Client: What is the target, and where is the site?

Consultant: It is a DUF2383 domain-containing protein from an unclassified Microbacterium, possibly just one domain of it. The site lies along its helices.

Client: The target sequence is MNAQPERDPAKQLVTAKMLVAMFEAQLTEYADMSDHDRENTERGQDLTQRLPGLHQGHTHWTQRVKDLEHHITHTTSDTA

The starting nanobody, numbered sequentially along its chain, is QVQLVESGGGVVQPGRSLRLSCAASGSVDSIIRSGWYRQAPGKQRELVASITGIVGNTNYADSVKGRFTISRDNSKNTMYLQMNSLKPEDTAVYYCYANQIVIDSSGRVKAYDYWGQGTQVTVSS

The predicted pose of the binder on its target:
């Protein structure tokens, strides 16, 4: 494969879902921590500091997934 | 704020099936994970199954793998637990739950956990 950005919407969708999953994994790790561990462990402090970026990344890539699914559905319907 | 309402519990014989439902309402767009816990008398509440918000990655307790299936209908904001091949040890109160993370207007991140009221599942002869 060459170094150009991927143009296939179905492959773009797979990539977007993987990125959403990466953000969701860290957000759920944070959700599973007690308040004590969030404040008092190296991992909890790191997640707390990064949380706004994790949330924004999750929001961004979630919207990308929705846009790609919409595009694929409408392109498929139009060609049928 | 998110409200969760379970339904579908009951009394069934071993080997039978039940389907639990969890309807979510309120500000559901920022739910990152939801799922089911159960608590039998005298025991700690334990995770049964979970499903992540958009991607739908599932996780199951070893004791229910192959018998229980979690799924979600996004058009109805409803999550389901299909419980097949039920055993007496599955007897418990089943709770749906959801994890929500939001950013408020000041840019602060807040995490919330929501729980339903619980629905009893009893598996006995």

Consultant: That nanobody has no reliable predicted pose. All structures and binding effects here come from computation rather than measurement.

Client: Round 1 is G53E, in the nanobody's CDR2. Without a pose, G53 has no known contacts.

Consultant: It is predicted to stabilize the complex, and is kept. E53 only grazes target E24, which explains little; replacing a flexible glycine may steady the loop.

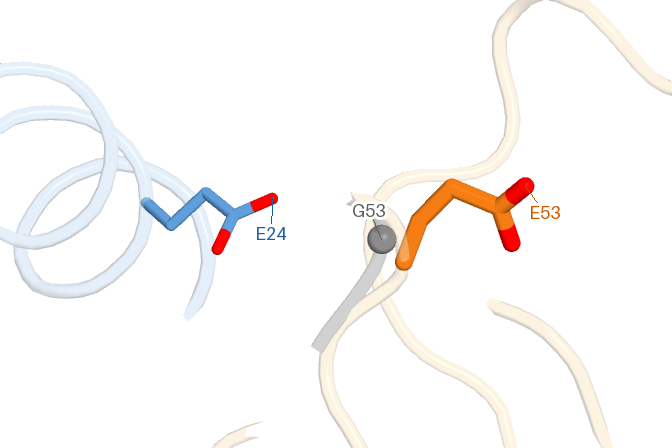
G53E near target E24, with the old side chain gray, the new one orange and target residues blue. Here and below, any dashes link polar atoms that lie close in one sampled model; the text counts only contacts that most of the models share.

Client: Round 2 is V55F, also in CDR2. The valine rests on target V20 and A21.

Consultant: The mutation is predicted to destabilize the complex greatly. No reliable pose remains, so the ring may fit poorly here.

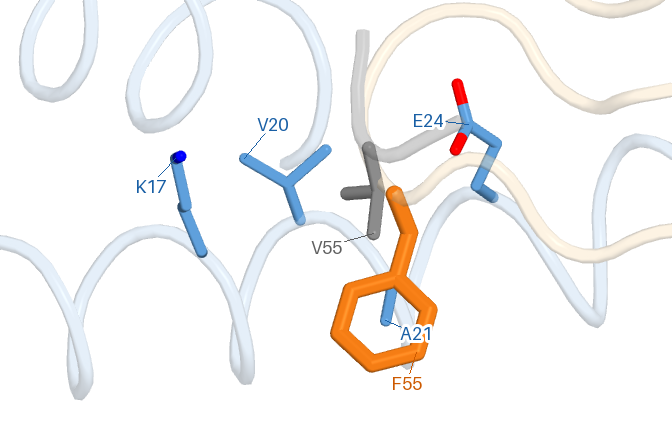
V55F with target K17, V20, A21 and E24.

Client: What about R33I/I103Y? In CDR1, R33 contacts target T28 and forms a salt bridge with target D32; in CDR3, I103 meets target H55.

Consultant: Together they are predicted to destabilize it severely, leaving the pose uncertain. Isoleucine cannot form the salt bridge, but either mutation could be responsible.

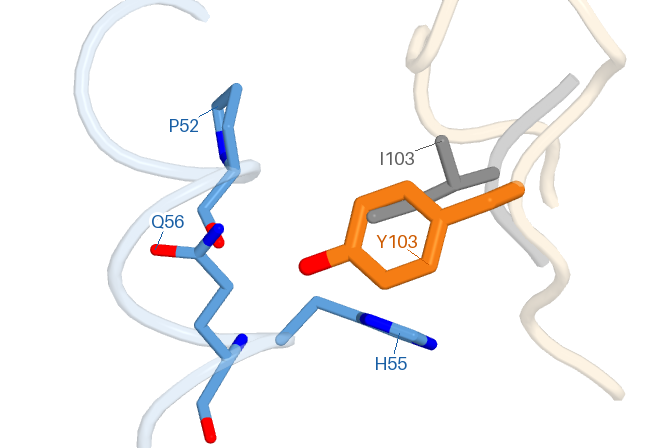
I103Y laid onto the earlier pose, with target P52, H55 and Q56.

Client: And V55Y, replacing the valine against target V20 and A21?

Consultant: Predicted stability is about unchanged, so valine stays. Y55 touches target K17 and A21 and makes a backbone hydrogen bond to E24, which binder T52 now packs against. These gains may offset losing V20.

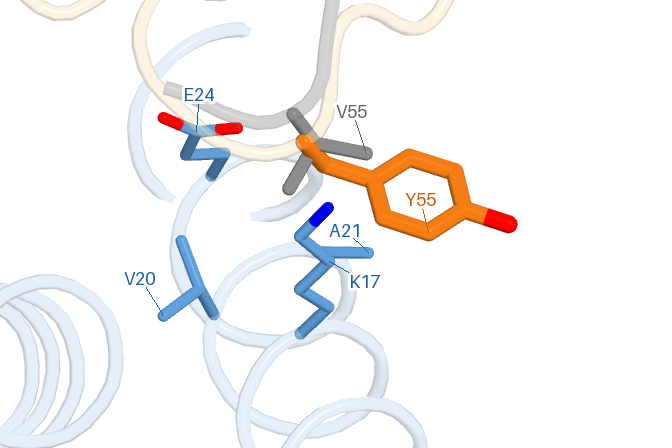
V55Y with target K17, V20, A21 and E24.

Client: Round 5 is N57T/Y112A. N57 in CDR2 brushes target A21, and Y112 in CDR3 has no lasting contact.

Consultant: This pair is predicted to stabilize the complex and joins the best design so far. Neither new residue holds a contact, but binder T52 and V55 gain packing on target E24, suggesting an indirect effect from one or both.

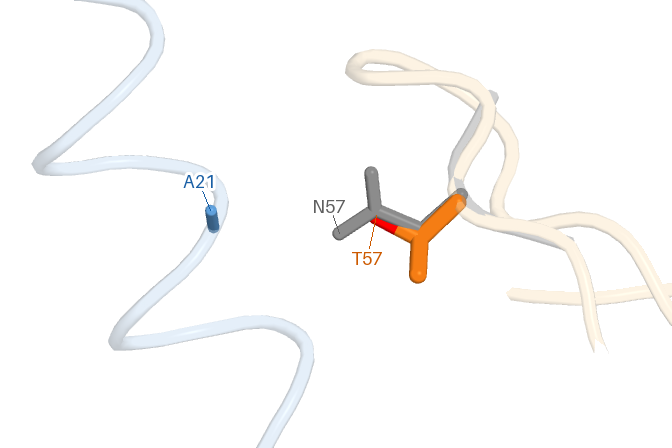
N57T with target A21.

Client: How does V55F fare in this background, where the valine touches target V20, A21 and E24?

Consultant: It is predicted to destabilize the complex strongly. F55 trades target V20 for K17, keeps A21 and makes a backbone hydrogen bond to E24. The tolerated tyrosine did likewise, so contacts do not explain the difference.

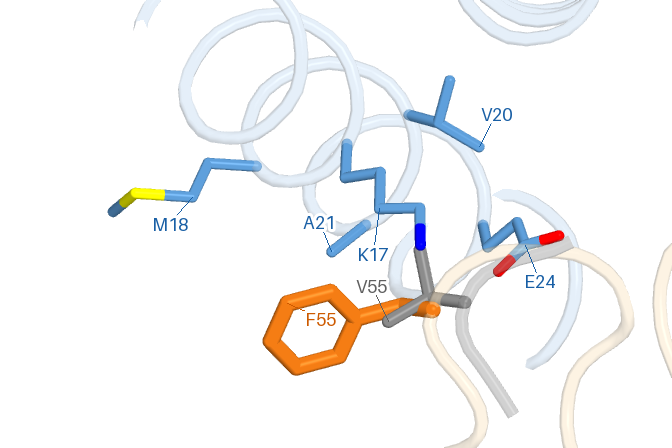
V55F with target K17, V20, A21 and E24.

Client: Next is I32L/T52K. Binder I32 in CDR1 lies on target L27 and T28, while binder T52 packs on and hydrogen-bonds to target E24.

Consultant: A large destabilization is predicted, with no dependable pose. Lysine may be too long despite complementing the glutamate's charge, or leucine's different branching may fit badly.

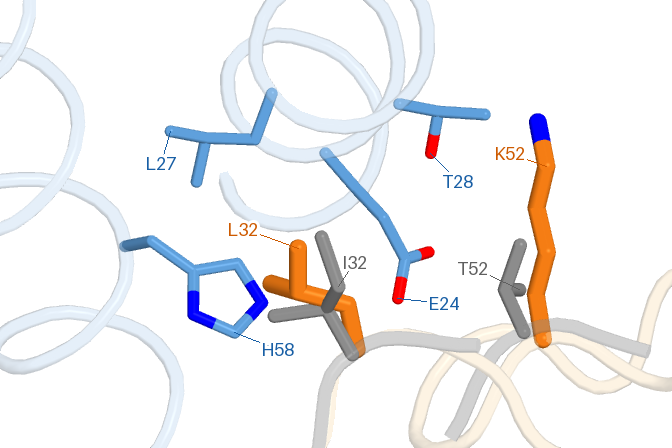
I32L/T52K with target E24, L27, T28 and H58.

Client: Round 8 is R33E/V109F. R33 meets target T28 and D32, and V109 in CDR3 sits against target L51, P52 and H55.

Consultant: These are predicted to destabilize the complex sharply, and the pose becomes unreliable. Glutamate would repel target D32, though the phenylalanine may contribute too.

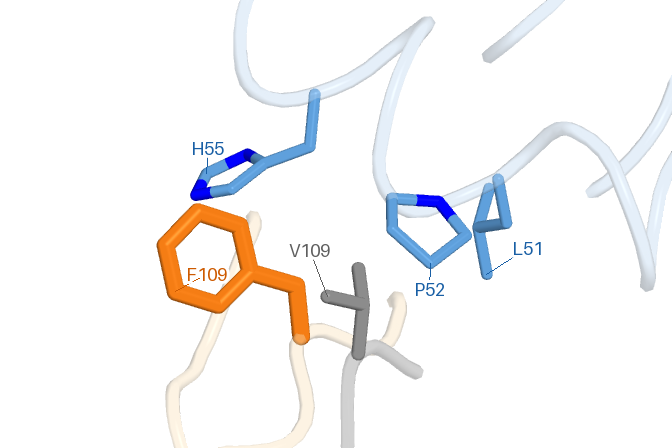
V109F laid onto the earlier pose, with target L51, P52 and H55.

Client: What does R33N alone do, given the arginine's T28 contact and D32 salt bridge?

Consultant: It is predicted to destabilize the complex greatly. N33 keeps target T28 but loses the salt bridge, while binder I32 leaves T28 and V55 leaves E24. Binder E53 and N99 gain hydrogen bonds to target E24 and D32 respectively, and binder A111 reaches A31, apparently without compensating. The long, positive side chain probably matters.

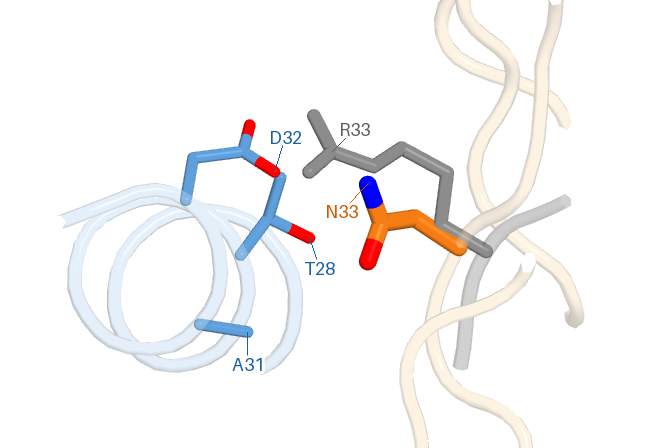
R33N with target T28, A31 and D32.

Client: Now I54E/N99P. I54 in CDR2 contacts target V20, T62 and V65, with a backbone hydrogen bond to E24. N99 in CDR3 touches target A31.

Consultant: The complex is predicted to be heavily destabilized, with no trustworthy pose. Burying a charge on that largely nonpolar patch could be costly, as could proline's constraint on the backbone.

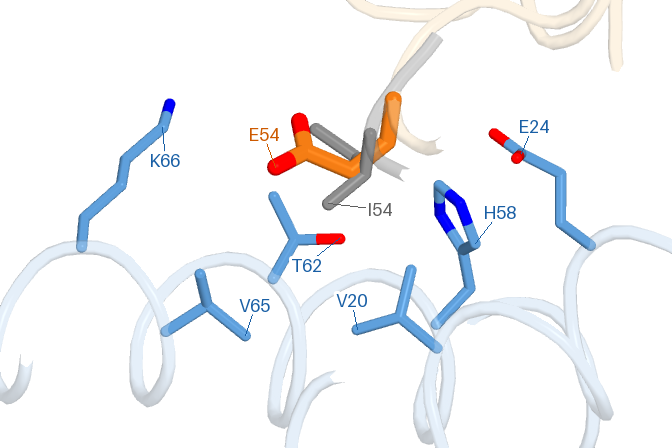
I54E with target V20, E24, T62 and V65.

Client: Round 11 is I31V, at a CDR1 position with no persistent target contact.

Consultant: Trimming it is predicted to stabilize the complex, so it carries forward. V31 only skims target H58, too little to explain the gain.

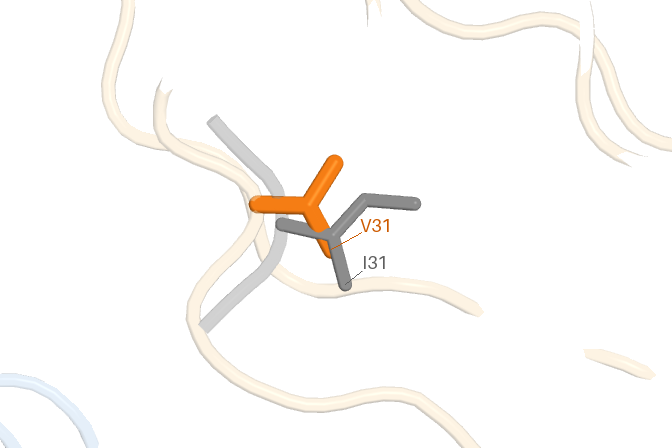
I31V, with no target residue close enough to be drawn.

Client: And R33F/K110R? R33 engages target T28 and D32; K110 in CDR3 grazes target L51.

Consultant: The pair is predicted to destabilize the complex severely, and no clear pose emerges. Losing the salt bridge again seems likely to matter, although K110R is not tested alone.

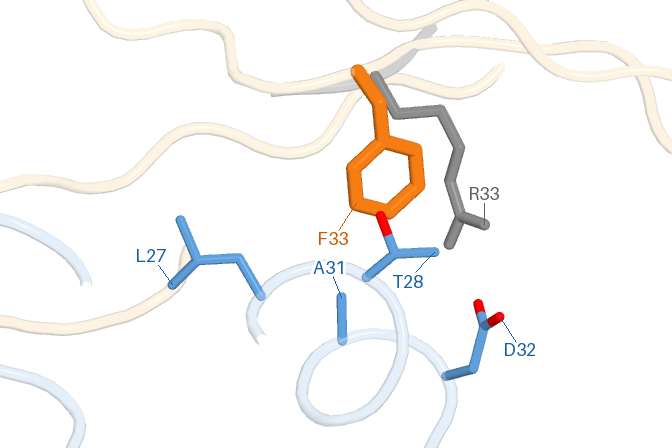
R33F with target L27, T28, A31 and D32.

Client: Round 13 is V55R, where valine meets target V20, A21 and E24.

Consultant: Arginine is predicted to destabilize the complex strongly. The pose is uncertain; a long, charged side chain may suit the small nonpolar patch poorly, even with E24 nearby.

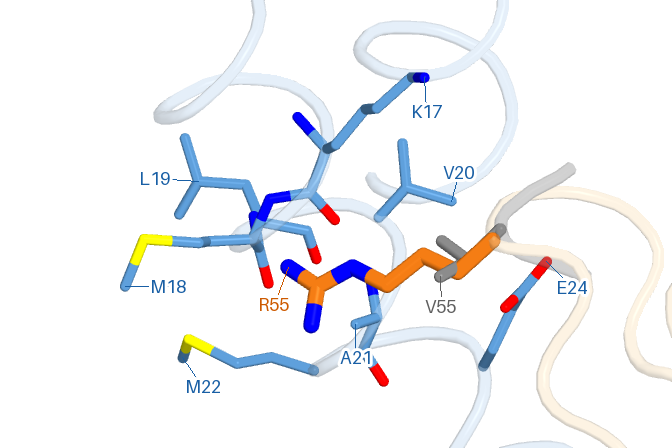
V55R laid onto the earlier pose, with target K17, V20, A21 and E24.

Client: What about T52Y/V109F? Binder T52 hydrogen-bonds to target E24, and V109 contacts target L51, P52 and H55.

Consultant: The prediction is a large destabilization. Y52 still touches target E24 and now packs on T28, moving its hydrogen bond there; F109 keeps the valine's partners. Binder I32 gains E24 and A111 gains A31, but I54 loses its backbone bond to E24 and V55 its packing there. One or both rings may disturb how CDR2 sits.

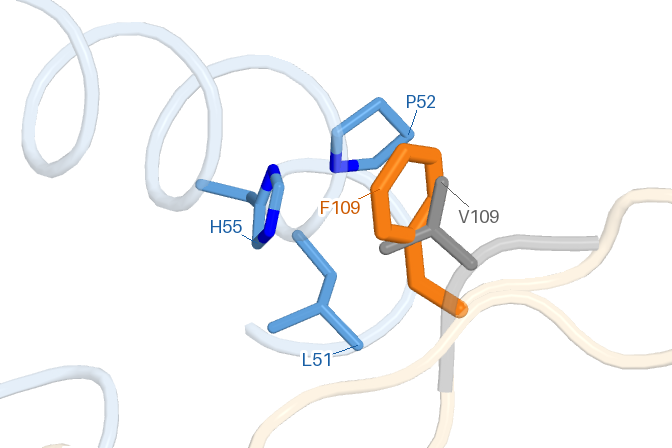
V109F with target L51, P52 and H55.

Client: Round 15 puts V55L at the contact with target V20, A21 and E24.

Consultant: Leucine is predicted to destabilize the complex. It touches target K17 and A21, giving up V20 and E24, while binder S30 gains a hydrogen bond to target H55. Its shape may fit less snugly.

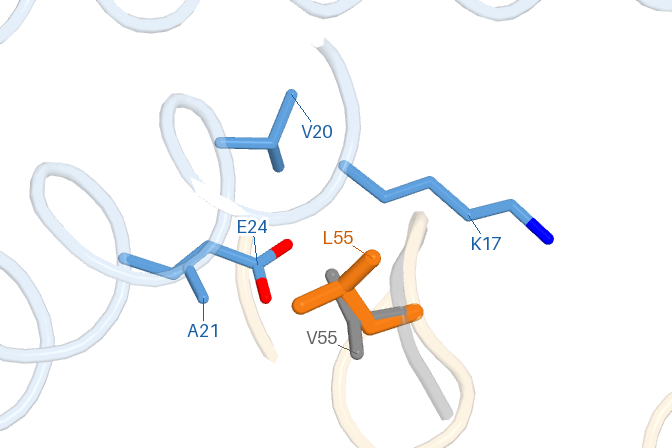
V55L with target K17, V20, A21 and E24.

Client: And V55I, against those same three target residues?

Consultant: It is predicted to leave stability essentially unchanged, and valine is retained. I55 keeps all three, adding target K17 and a backbone hydrogen bond to E24. Branching near the backbone, as valine does, may preserve the fit.

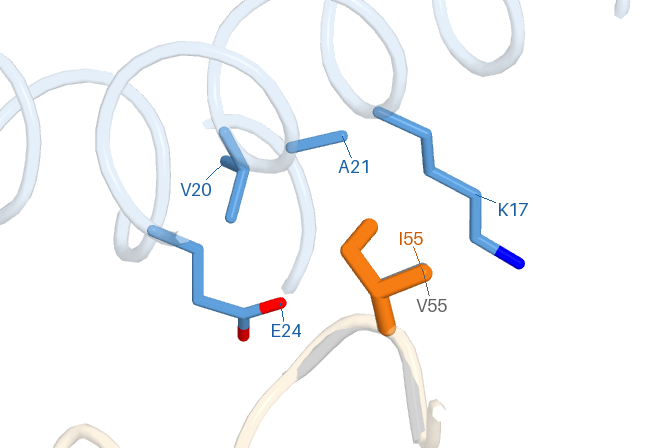
V55I with target K17, V20, A21 and E24.

Client: Round 17 is I103P/D113K, both in CDR3. I103 by now has no steady contact, and D113 brushes target A31.

Consultant: They are predicted to stabilize the complex, giving a new best design so far. Neither holds a contact, but binder S30 gains a hydrogen bond to target H55. Proline may stiffen the loop, or lysine may suit the acidic surface around target D32; their effects cannot be separated.

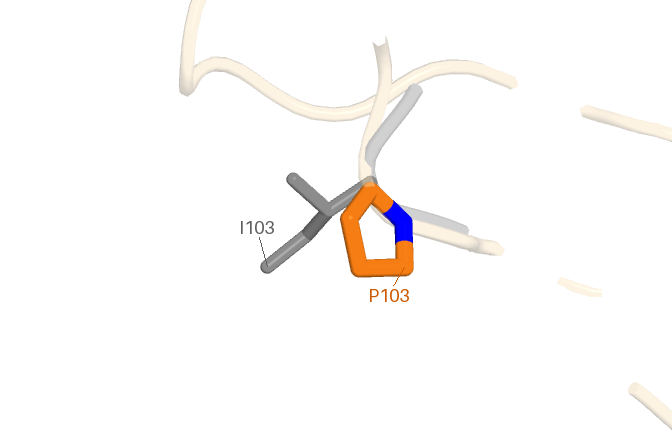
I103P, with no target residue close enough to be drawn.

Client: What about I101A? That CDR3 isoleucine packs against target L27 and H55.

Consultant: It is predicted to destabilize the complex greatly. A101 hardly reaches target H55, binder S30 loses its bond there, and binder I32 shifts from target T28 and H58 to E24. Binder N99 and K113 gain contacts with target D32, but alanine probably leaves a hydrophobic gap.

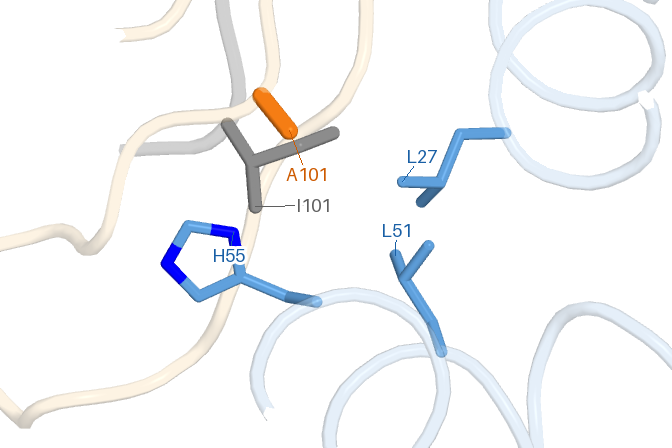
I101A with target L27, L51 and H55.

Client: Which design is best overall?

Consultant: The one from round 17, carrying I31V/G53E/N57T/I103P/Y112A/D113K. It has a confidently modelled interface and is predicted to form a far more stable complex than the start. Its sequence is QVQLVESGGGVVQPGRSLRLSCAASGSVDSVIRSGWYRQAPGKQRELVASITEIVGTTNYADSVKGRFTISRDNSKNTMYLQMNSLKPEDTAVYYCYANQIVPDSSGRVKAAKYWGQGTQVTVSS

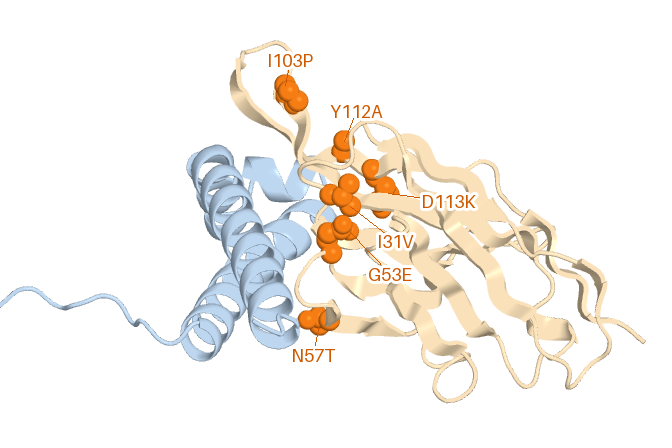
The final complex, target pale blue and binder pale orange, with side chains that differ from the start as orange spheres.

Client: So what does this target want from a binder?

Consultant: The predictions favor nonpolar packing with well-placed polar contacts. Single mutations support a long, positive R33 facing target D32, a sizeable hydrophobic I101 on target L27 and H55, and valine or isoleucine at binder position 55 on target V20 and A21. Tyrosine is also tolerated there in an earlier background.

Paired mutations suggest, less firmly, keeping a small hydrogen-bonding T52 at target E24, compact V109 on target L51, P52 and H55, I32 on target L27 and T28, and I54 on target V20, T62 and V65. Binder S30, N99, R108 and A111 complete the modelled interface.

The predicted gains come from positions with little direct contact, so the predictions favor adjusting those, while avoiding loss of the R33 salt bridge, alanine at 101, and phenylalanine, arginine or leucine at 55.